# Design review: a minibinder against Symbiodinium PP5

The target is the PP5 protein of Symbiodinium, and the sequence used may cover only one of its domains.

Target sequence: MAEAERVRQQGNMAVKAGHWREAIEFYTQALGLVGMHTGCREHALILGNRCHCYMRLGRHGDARADAERAVEVDPTYTKGLYRLALCQKELSDLAGAWESATRAAALEPTNPEISVLQATIARLEG

The starting binder is a helical miniprotein of 85 residues: SSPAEELAGRGLSPEEQRERAERIVEESERLARRFGISLDEYLAALEQFLEEIAEAEGDEDDAMSDQEAFDALSEEMEAKQRAAQ

This is the structural model for those sequences.
Amino acid sequence: MAEAERVRQQGNMAVKAGHWREAIEFYTQALGLVGMHTGCREHALILGNRCHCYMRLGRHGDARADAERAVEVDPTYTKGLYRLALCQKELSDLAGAWESATRAAALEPTNPEISVLQATIARLEG
Amino acid sequence: SSPAEELAGRGLSPEEQRERAERIVEESERLARRFGISLDEYLAALEQFLEEIAEAEGDEDDAMSDQEAFDALSEEMEAKQRAAQ
């Protein structure tokens, strides 16, 4: 677990430098190091971080797969739900996006990132 | 509206969340018109602005409301327009 966290931090540094492909490589390595620690918060965080990188590269299908797994691993991971909603929106699954965003809002009701996302989804539906 | 935002801190019903989203769309449409951009461009800018603030994480008192987010982005856009003149 500590090794997986260190490699995730390397991915985070690559993200700060705007090196999305390099970050994905680090997060993928970190996922391998998580091994059999399924259902832990770290596993969900790594998946959510890789999802973000896939989104920045326009790889929305890959991003959704990671976000779905992150939420499956930890259903209370608000950022994971938020990122799943973003992916669903980009893939034109507006009903799914609203559901995921609504779950995120239930966990962090005052977070304007989530309410603005809900507004975007509502606008696209209307 | 401040009382409604305080209740948001305790979890909104699905109906209340949709009403909040509709109000955000309405205000965004008004501001987009004011700044001469499309609603889609405005919402994208607002989303990115909020994401950048969240990543900075420098201020733990940063419990920004929807209206505060609108105001902050408006100030940034107005400053940008003045600098371009």

The site is a mostly helical surface that includes target W98 and T102, the target loop from P109 to N111, and the following helix from target P112 to E125. Every statement about binding here, whether a contact or an outcome, comes from computed structures rather than measurement. Target residues are labelled as such, and all others belong to the binder. Each mutant is built on the running best, initially the starting binder, and substitutions carry forward only where stated.

## 1. A8I/L50F/A69L

L50, in helix 3, rests against target P112, E113 and V116. A8 grazes target T110, and A69 has no stable contact. Predicted affinity after A8I/L50F/A69L is reduced. The mutant cannot be placed reliably. Phenylalanine may fit the leucine's patch poorly, but its effect is not isolated.

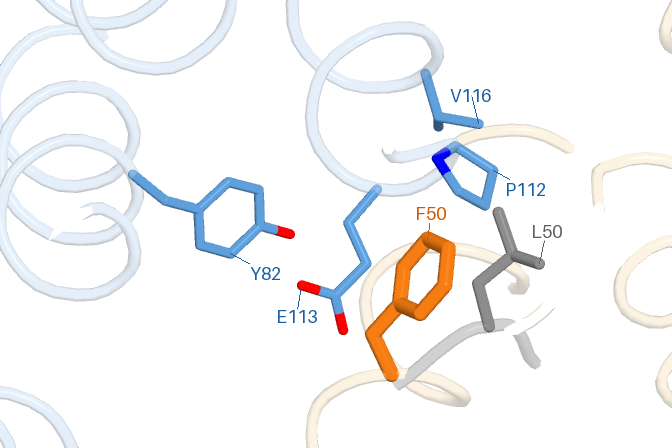
L50F beside target Y82, P112, E113 and V116, with the old side chain gray, the new one orange and target residues blue. These views use one predicted model apiece and draw its polar contacts as dashes; the text follows the consensus of the predictions, so the two can differ.

## 2. A8V/D40Y/E47D

In helix 3, D40 forms a salt bridge with target R123, and E47 with target K89; A8 brushes target T110. Modelled binding under A8V/D40Y/E47D is severely impaired. No dependable complex emerges. Removing one acid and shortening the other could disturb both bridges, though the added bulk could equally be responsible.

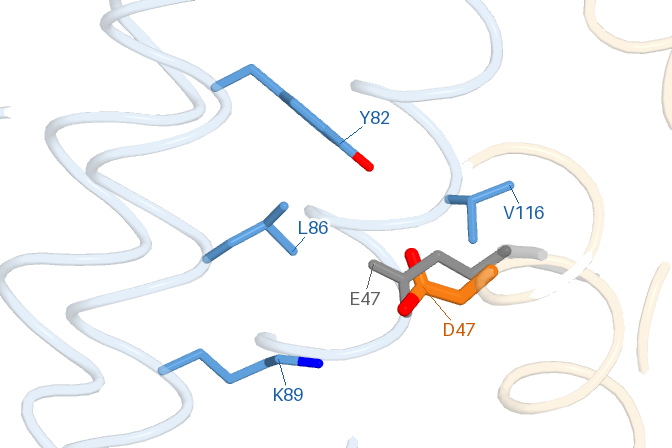
E47D with target Y82, L86, K89 and V116.

## 3. D40E

D40 pairs with target R123. The binder carrying D40E is predicted to roughly match the running best. The longer glutamate holds no steady contact, suggesting that this salt bridge is dispensable.

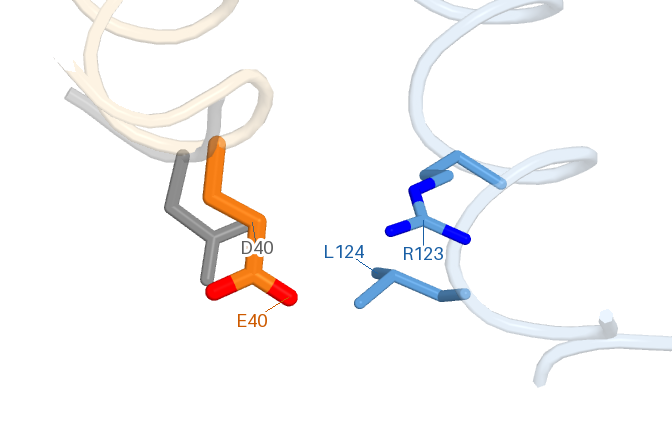
D40E with target R123 and L124.

## 4. R20Q/V25E/L46I

R20, in helix 2, hydrogen-bonds to target S115 and the backbone of target P109. V25 meets target A119, and L46 meets target V116. If R20Q/V25E/L46I is made, binding is likely to be much poorer. The binding mode becomes uncertain. Glutamine's shorter reach and a charge at a nonpolar contact are both plausible causes.

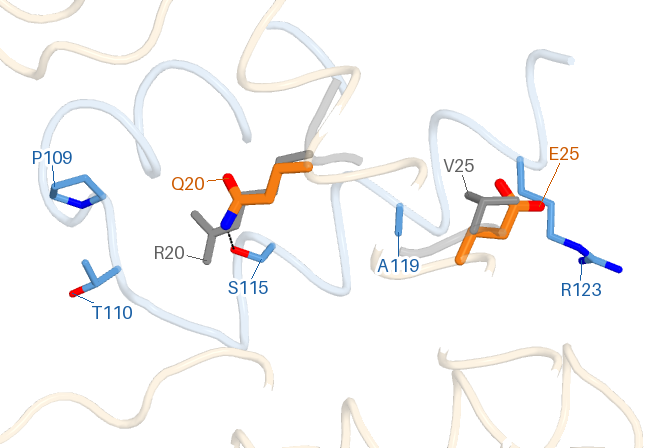
R20Q/V25E with target P109, T110, S115, A119 and R123.

## 5. I24T

I24, in helix 2, lies against target S115 and A119. Computed affinity after I24T is essentially unchanged. T24 hydrogen-bonds to target S115 and touches target V116 and A119, while R20 trades its bond to target S115 for the backbone of target N111. These exchanges appear to balance.

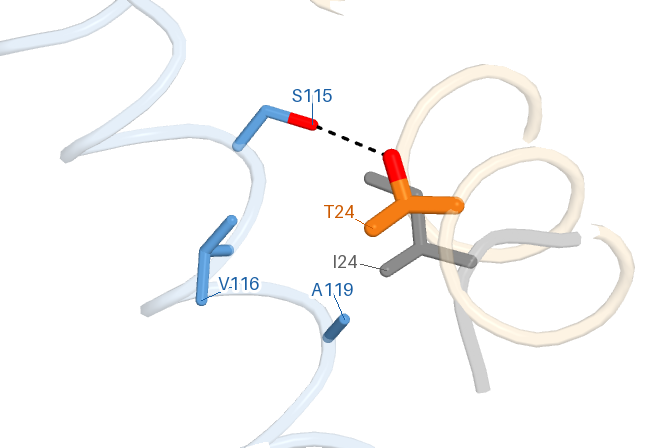
I24T with target S115, V116 and A119.

## 6. Q17T/R18W

In helix 2, Q17 touches target T102 and hydrogen-bonds to target Q118, while R18 lies on target W98 and pairs with target E125. Predicted binding under Q17T/R18W is impaired. No reliable arrangement is found. Lost polar contacts or tryptophan's bulk may be to blame.

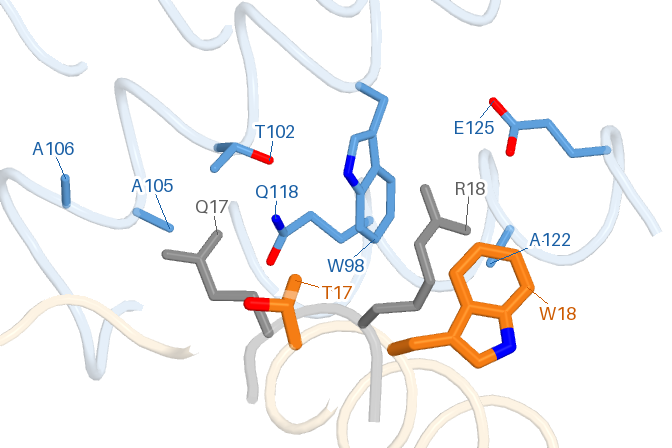
Q17T/R18W with target W98, T102, Q118 and E125.

## 7. A8R/R18A/L39V

A8 skims target T110, R18 engages target W98 and E125, and L39 leans on target R123. With A8R/R18A/L39V, the binder is expected to perform about as well as the running best. R8 has no stable contact, A18 still meets target W98, and V39 still meets target R123. The bridge to target E125 looks expendable, although a new one between E29 and target R123 may compensate.

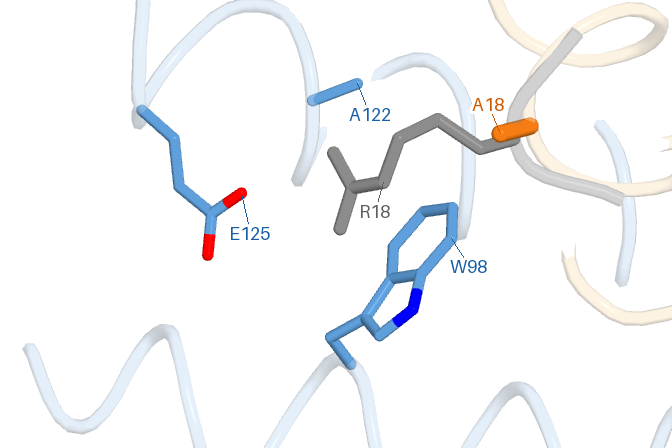
R18A with target W98, A122 and E125.

## 8. R20I/M64I

R20 bonds to target P109 and S115, and the loop residue M64 lightly touches target T110 and P112. If R20I/M64I is made, binding is likely to be poorer. The mutant has no trustworthy placement. Isoleucine's side chain cannot donate hydrogen bonds, a plausible cause, though M64I may contribute.

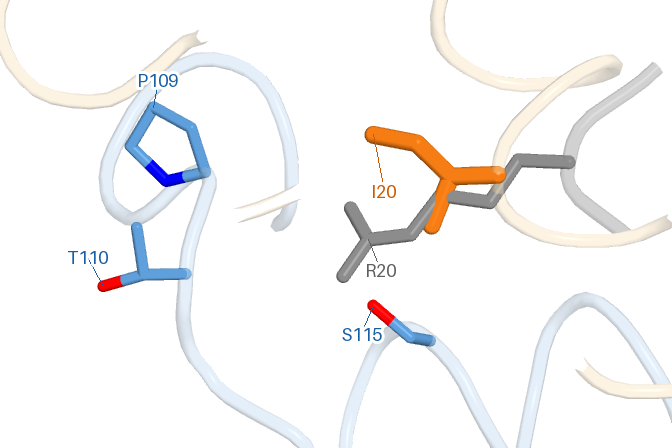
R20I with target P109, T110 and S115.

## 9. I24V/E29R

I24 contacts target S115 and A119, while E29, further along helix 2, has no steady partner. Predicted affinity after I24V/E29R is improved, and both substitutions carry forward. V24 sits against target V116 and A119, and R29 makes no lasting contact. Q17 gains a hydrogen bond to target T102 as R20 loses its bond to target S115. The smaller valine may let the helix settle, but neither substitution can take the credit alone.

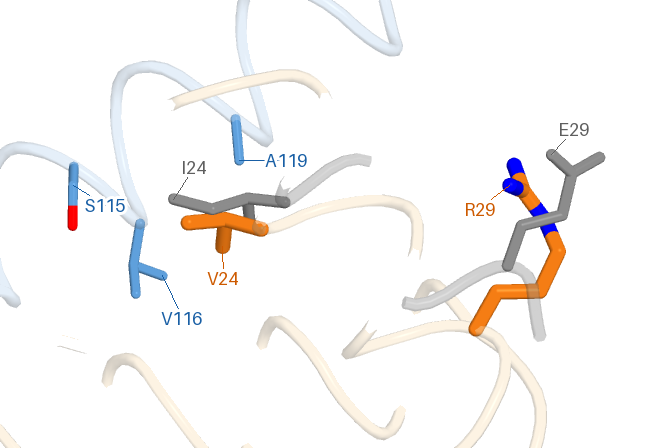
I24V/E29R with target S115, V116 and A119.

## 10. L50N/M64E

L50 covers target P112, E113 and V116, and M64 now rests on target P112. Computed binding under L50N/M64E is strongly impaired. No convincing complex forms, probably because polar side chains suit the nonpolar proline and valine poorly.

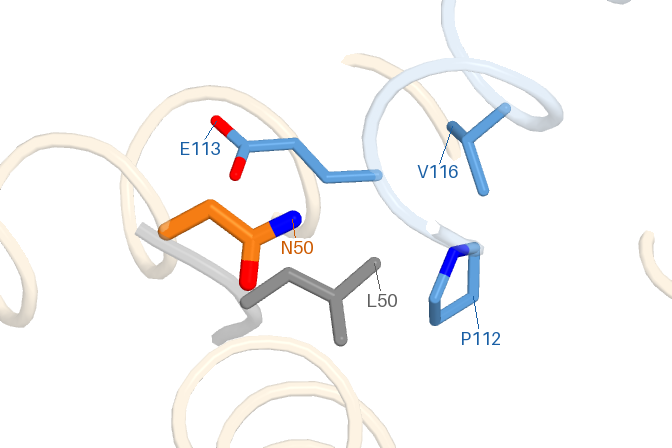
L50N with target P112, E113 and V116.

## 11. R20S

R20 now hydrogen-bonds to the backbone of target P109 and T110 and lies along target T110 and S115. The binder carrying R20S is predicted to fall far short of the running best. S20 only grazes target S115. This single substitution suggests that arginine's length and hydrogen-bond donors are needed to hold the target loop.

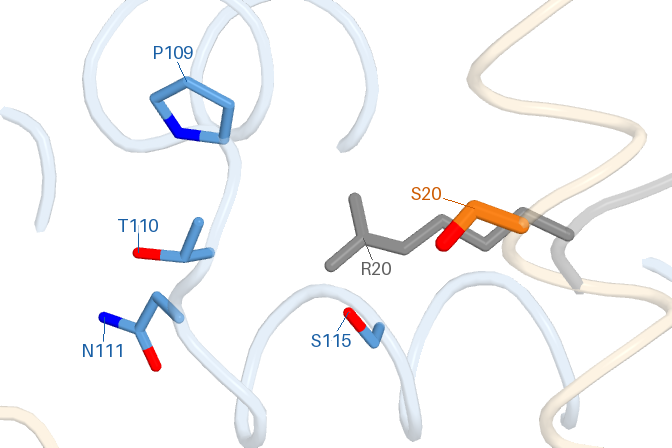
R20S with target P109, T110, N111 and S115.

## 12. L39Y/A69Y

L39 touches target R123, and A69, in helix 4, now sits against target P112. If L39Y/A69Y is made, binding is expected to be far poorer. The binder's position is unresolved. A large ring may overcrowd either location.

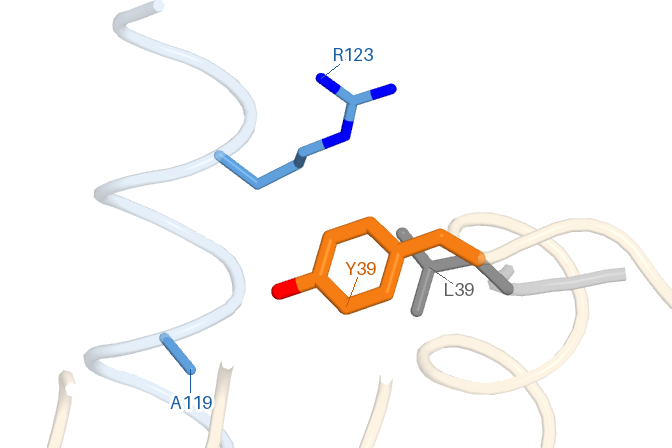
L39Y with target A119 and R123.

## 13. L50A

L50 spans target P112, E113 and V116. Modelled affinity after L50A is sharply reduced. Trimming this side chain alone leaves no reliable complex, which points to the leucine as a hydrophobic anchor that a methyl group cannot replace.

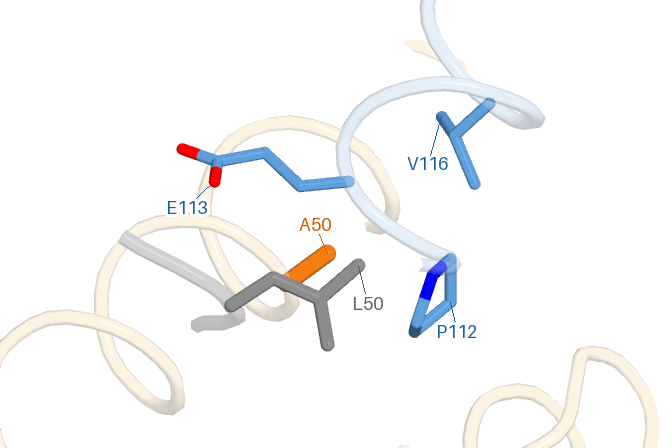
L50A with target P112, E113 and V116.

## 14. A8T/L43A/S65E

A8 now lacks a steady contact. L43, in helix 3, brushes target V116, T120 and R123, and the loop residue S65 brushes target T110 and P112. Predicted binding under A8T/L43A/S65E is greatly impaired. A43 no longer reaches target V116, but the other light contacts persist. So small a change does not explain the loss.

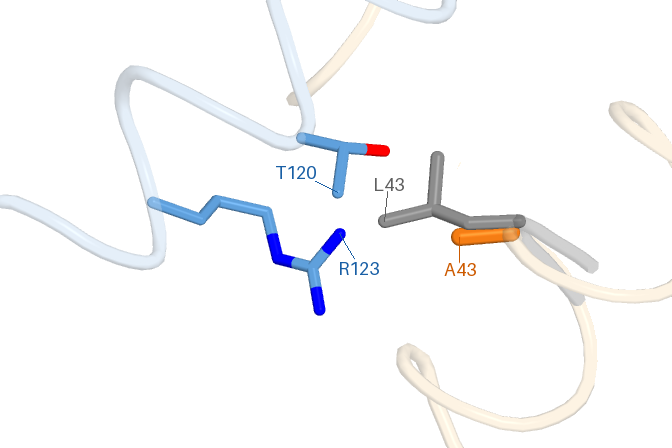
L43A with target T120 and R123.

## 15. V25L

V25, in helix 2, touches target A119. The binder carrying V25L is predicted to outperform the running best, and the substitution is kept. L25 reaches both target A119 and R123, probably adding nonpolar contact along the arginine's hydrocarbon stem.

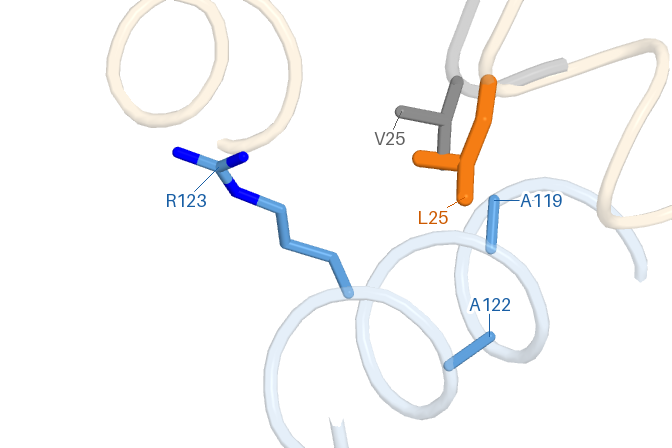
V25L with target A119, A122 and R123.

## 16. L39K

L39, in helix 3, lies against target R123. If L39K is made, binding is likely to be much poorer. K39 keeps the contact but brings a positive charge close to the arginine, so repulsion is the probable cause. Contacts also shift elsewhere: E47 loses a hydrogen bond to target T120, R29 no longer sits near target R123, E55 meets target H52 and R56, and the G58 backbone bonds to target K79.

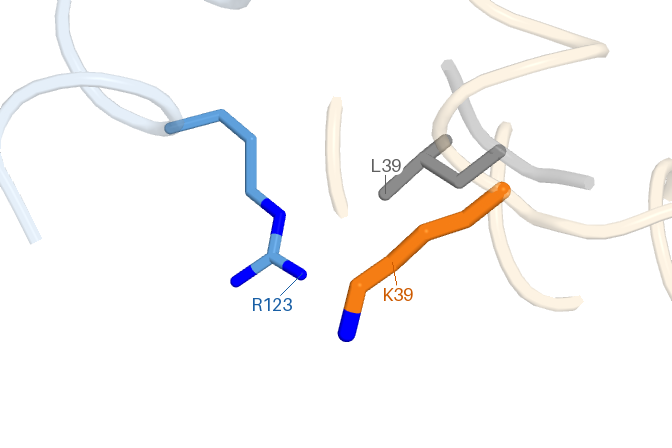
L39K with target R123.

## 17. R10K/D62E

Both positions lie in loops, where R10 skims target P109 and D62 has no stable partner. Computed affinity after R10K/D62E is about the same. K10 and E62 behave like their predecessors, as is plausible for conservative changes at the rim, although Q17 loses its hydrogen bond to target T102.

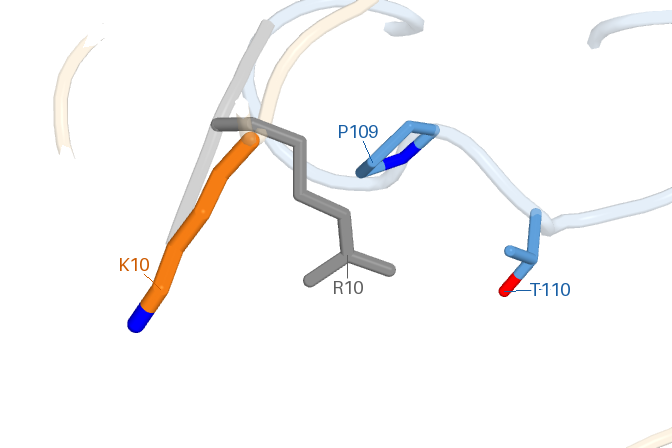
R10K with target P109 and T110.

## 18. L39V/E47L/E57R

Along helix 3, L39 touches target R123, E47 pairs with target K89 and hydrogen-bonds to target T120, and E57 has no steady contact. Modelled binding under L39V/E47L/E57R is improved, and all three carry forward. L47 nestles against target Y82, E113, V116 and L117. V39 stays on target R123, R57 finds no lasting partner, and L25 loses contact with target A119. Covering a largely hydrophobic patch with leucine is the likeliest gain, though E47L is not tested alone.

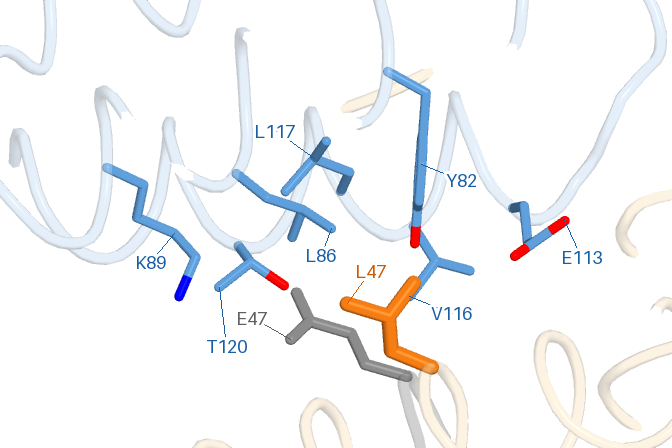
E47L with target Y82, K89, E113, V116, L117 and T120.

## 19. Q48D/I53V

Neither Q48 nor I53, both in helix 3, holds a target contact. The binder carrying Q48D/I53V is predicted to be on a par with the running best. The new residues also make no steady contact, which probably explains the tolerance, although L47 loses touch with target E113.

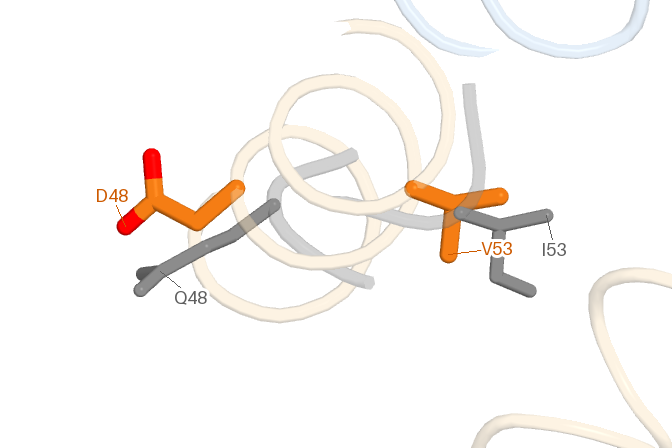
Q48D/I53V, with no target residue close enough to be drawn.

## The best design

The best design carries I24V/L25-containing helix 2 changes (I24V/V25L/E29R) together with L39V/E47L/E57R in helix 3. It is predicted to bind far better than the starting binder, with a confidently modelled interface.

Its sequence: SSPAEELAGRGLSPEEQRERAERVLEESRRLARRFGISVDEYLAALLQFLEEIAEARGDEDDAMSDQEAFDALSEEMEAKQRAAQ

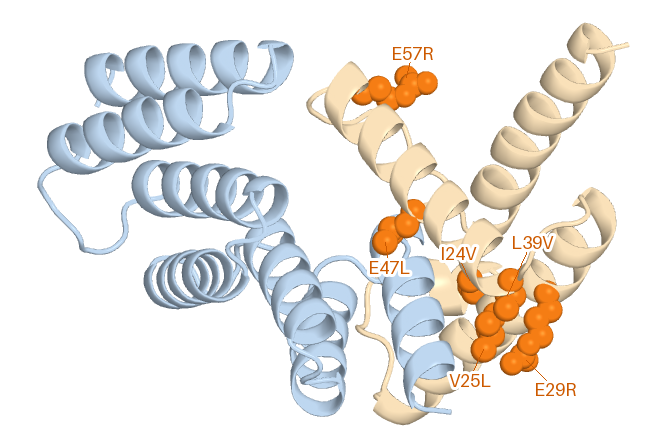
The whole final complex, with the target pale blue, the binder pale orange and side chains that differ from the start as orange spheres.

## What this target wants

The predictions favor arginine at position 20, bonding to the backbone of target P109 and T110, and leucine at 50, covering target P112, E113 and V116. Around these they favor aliphatic side chains: leucine at 25 and leucine or valine at 39 against target R123 and, on evidence from combined substitutions, valine at 24 and leucine at 47 around target V116. The best model also retains Q17 and D66 as hydrogen-bonding partners, and A21, L43, L46, M64 and A69 as nonpolar contacts, although none is tested alone.

The salt bridges of R18, D40 and E47 appear replaceable. The predictions argue most clearly against shortening R20 or L50 and against positive charge at 39. Less certainly, they disfavor polar residues at 25, 50 and 64, and aromatic rings at 39, 50 and 69.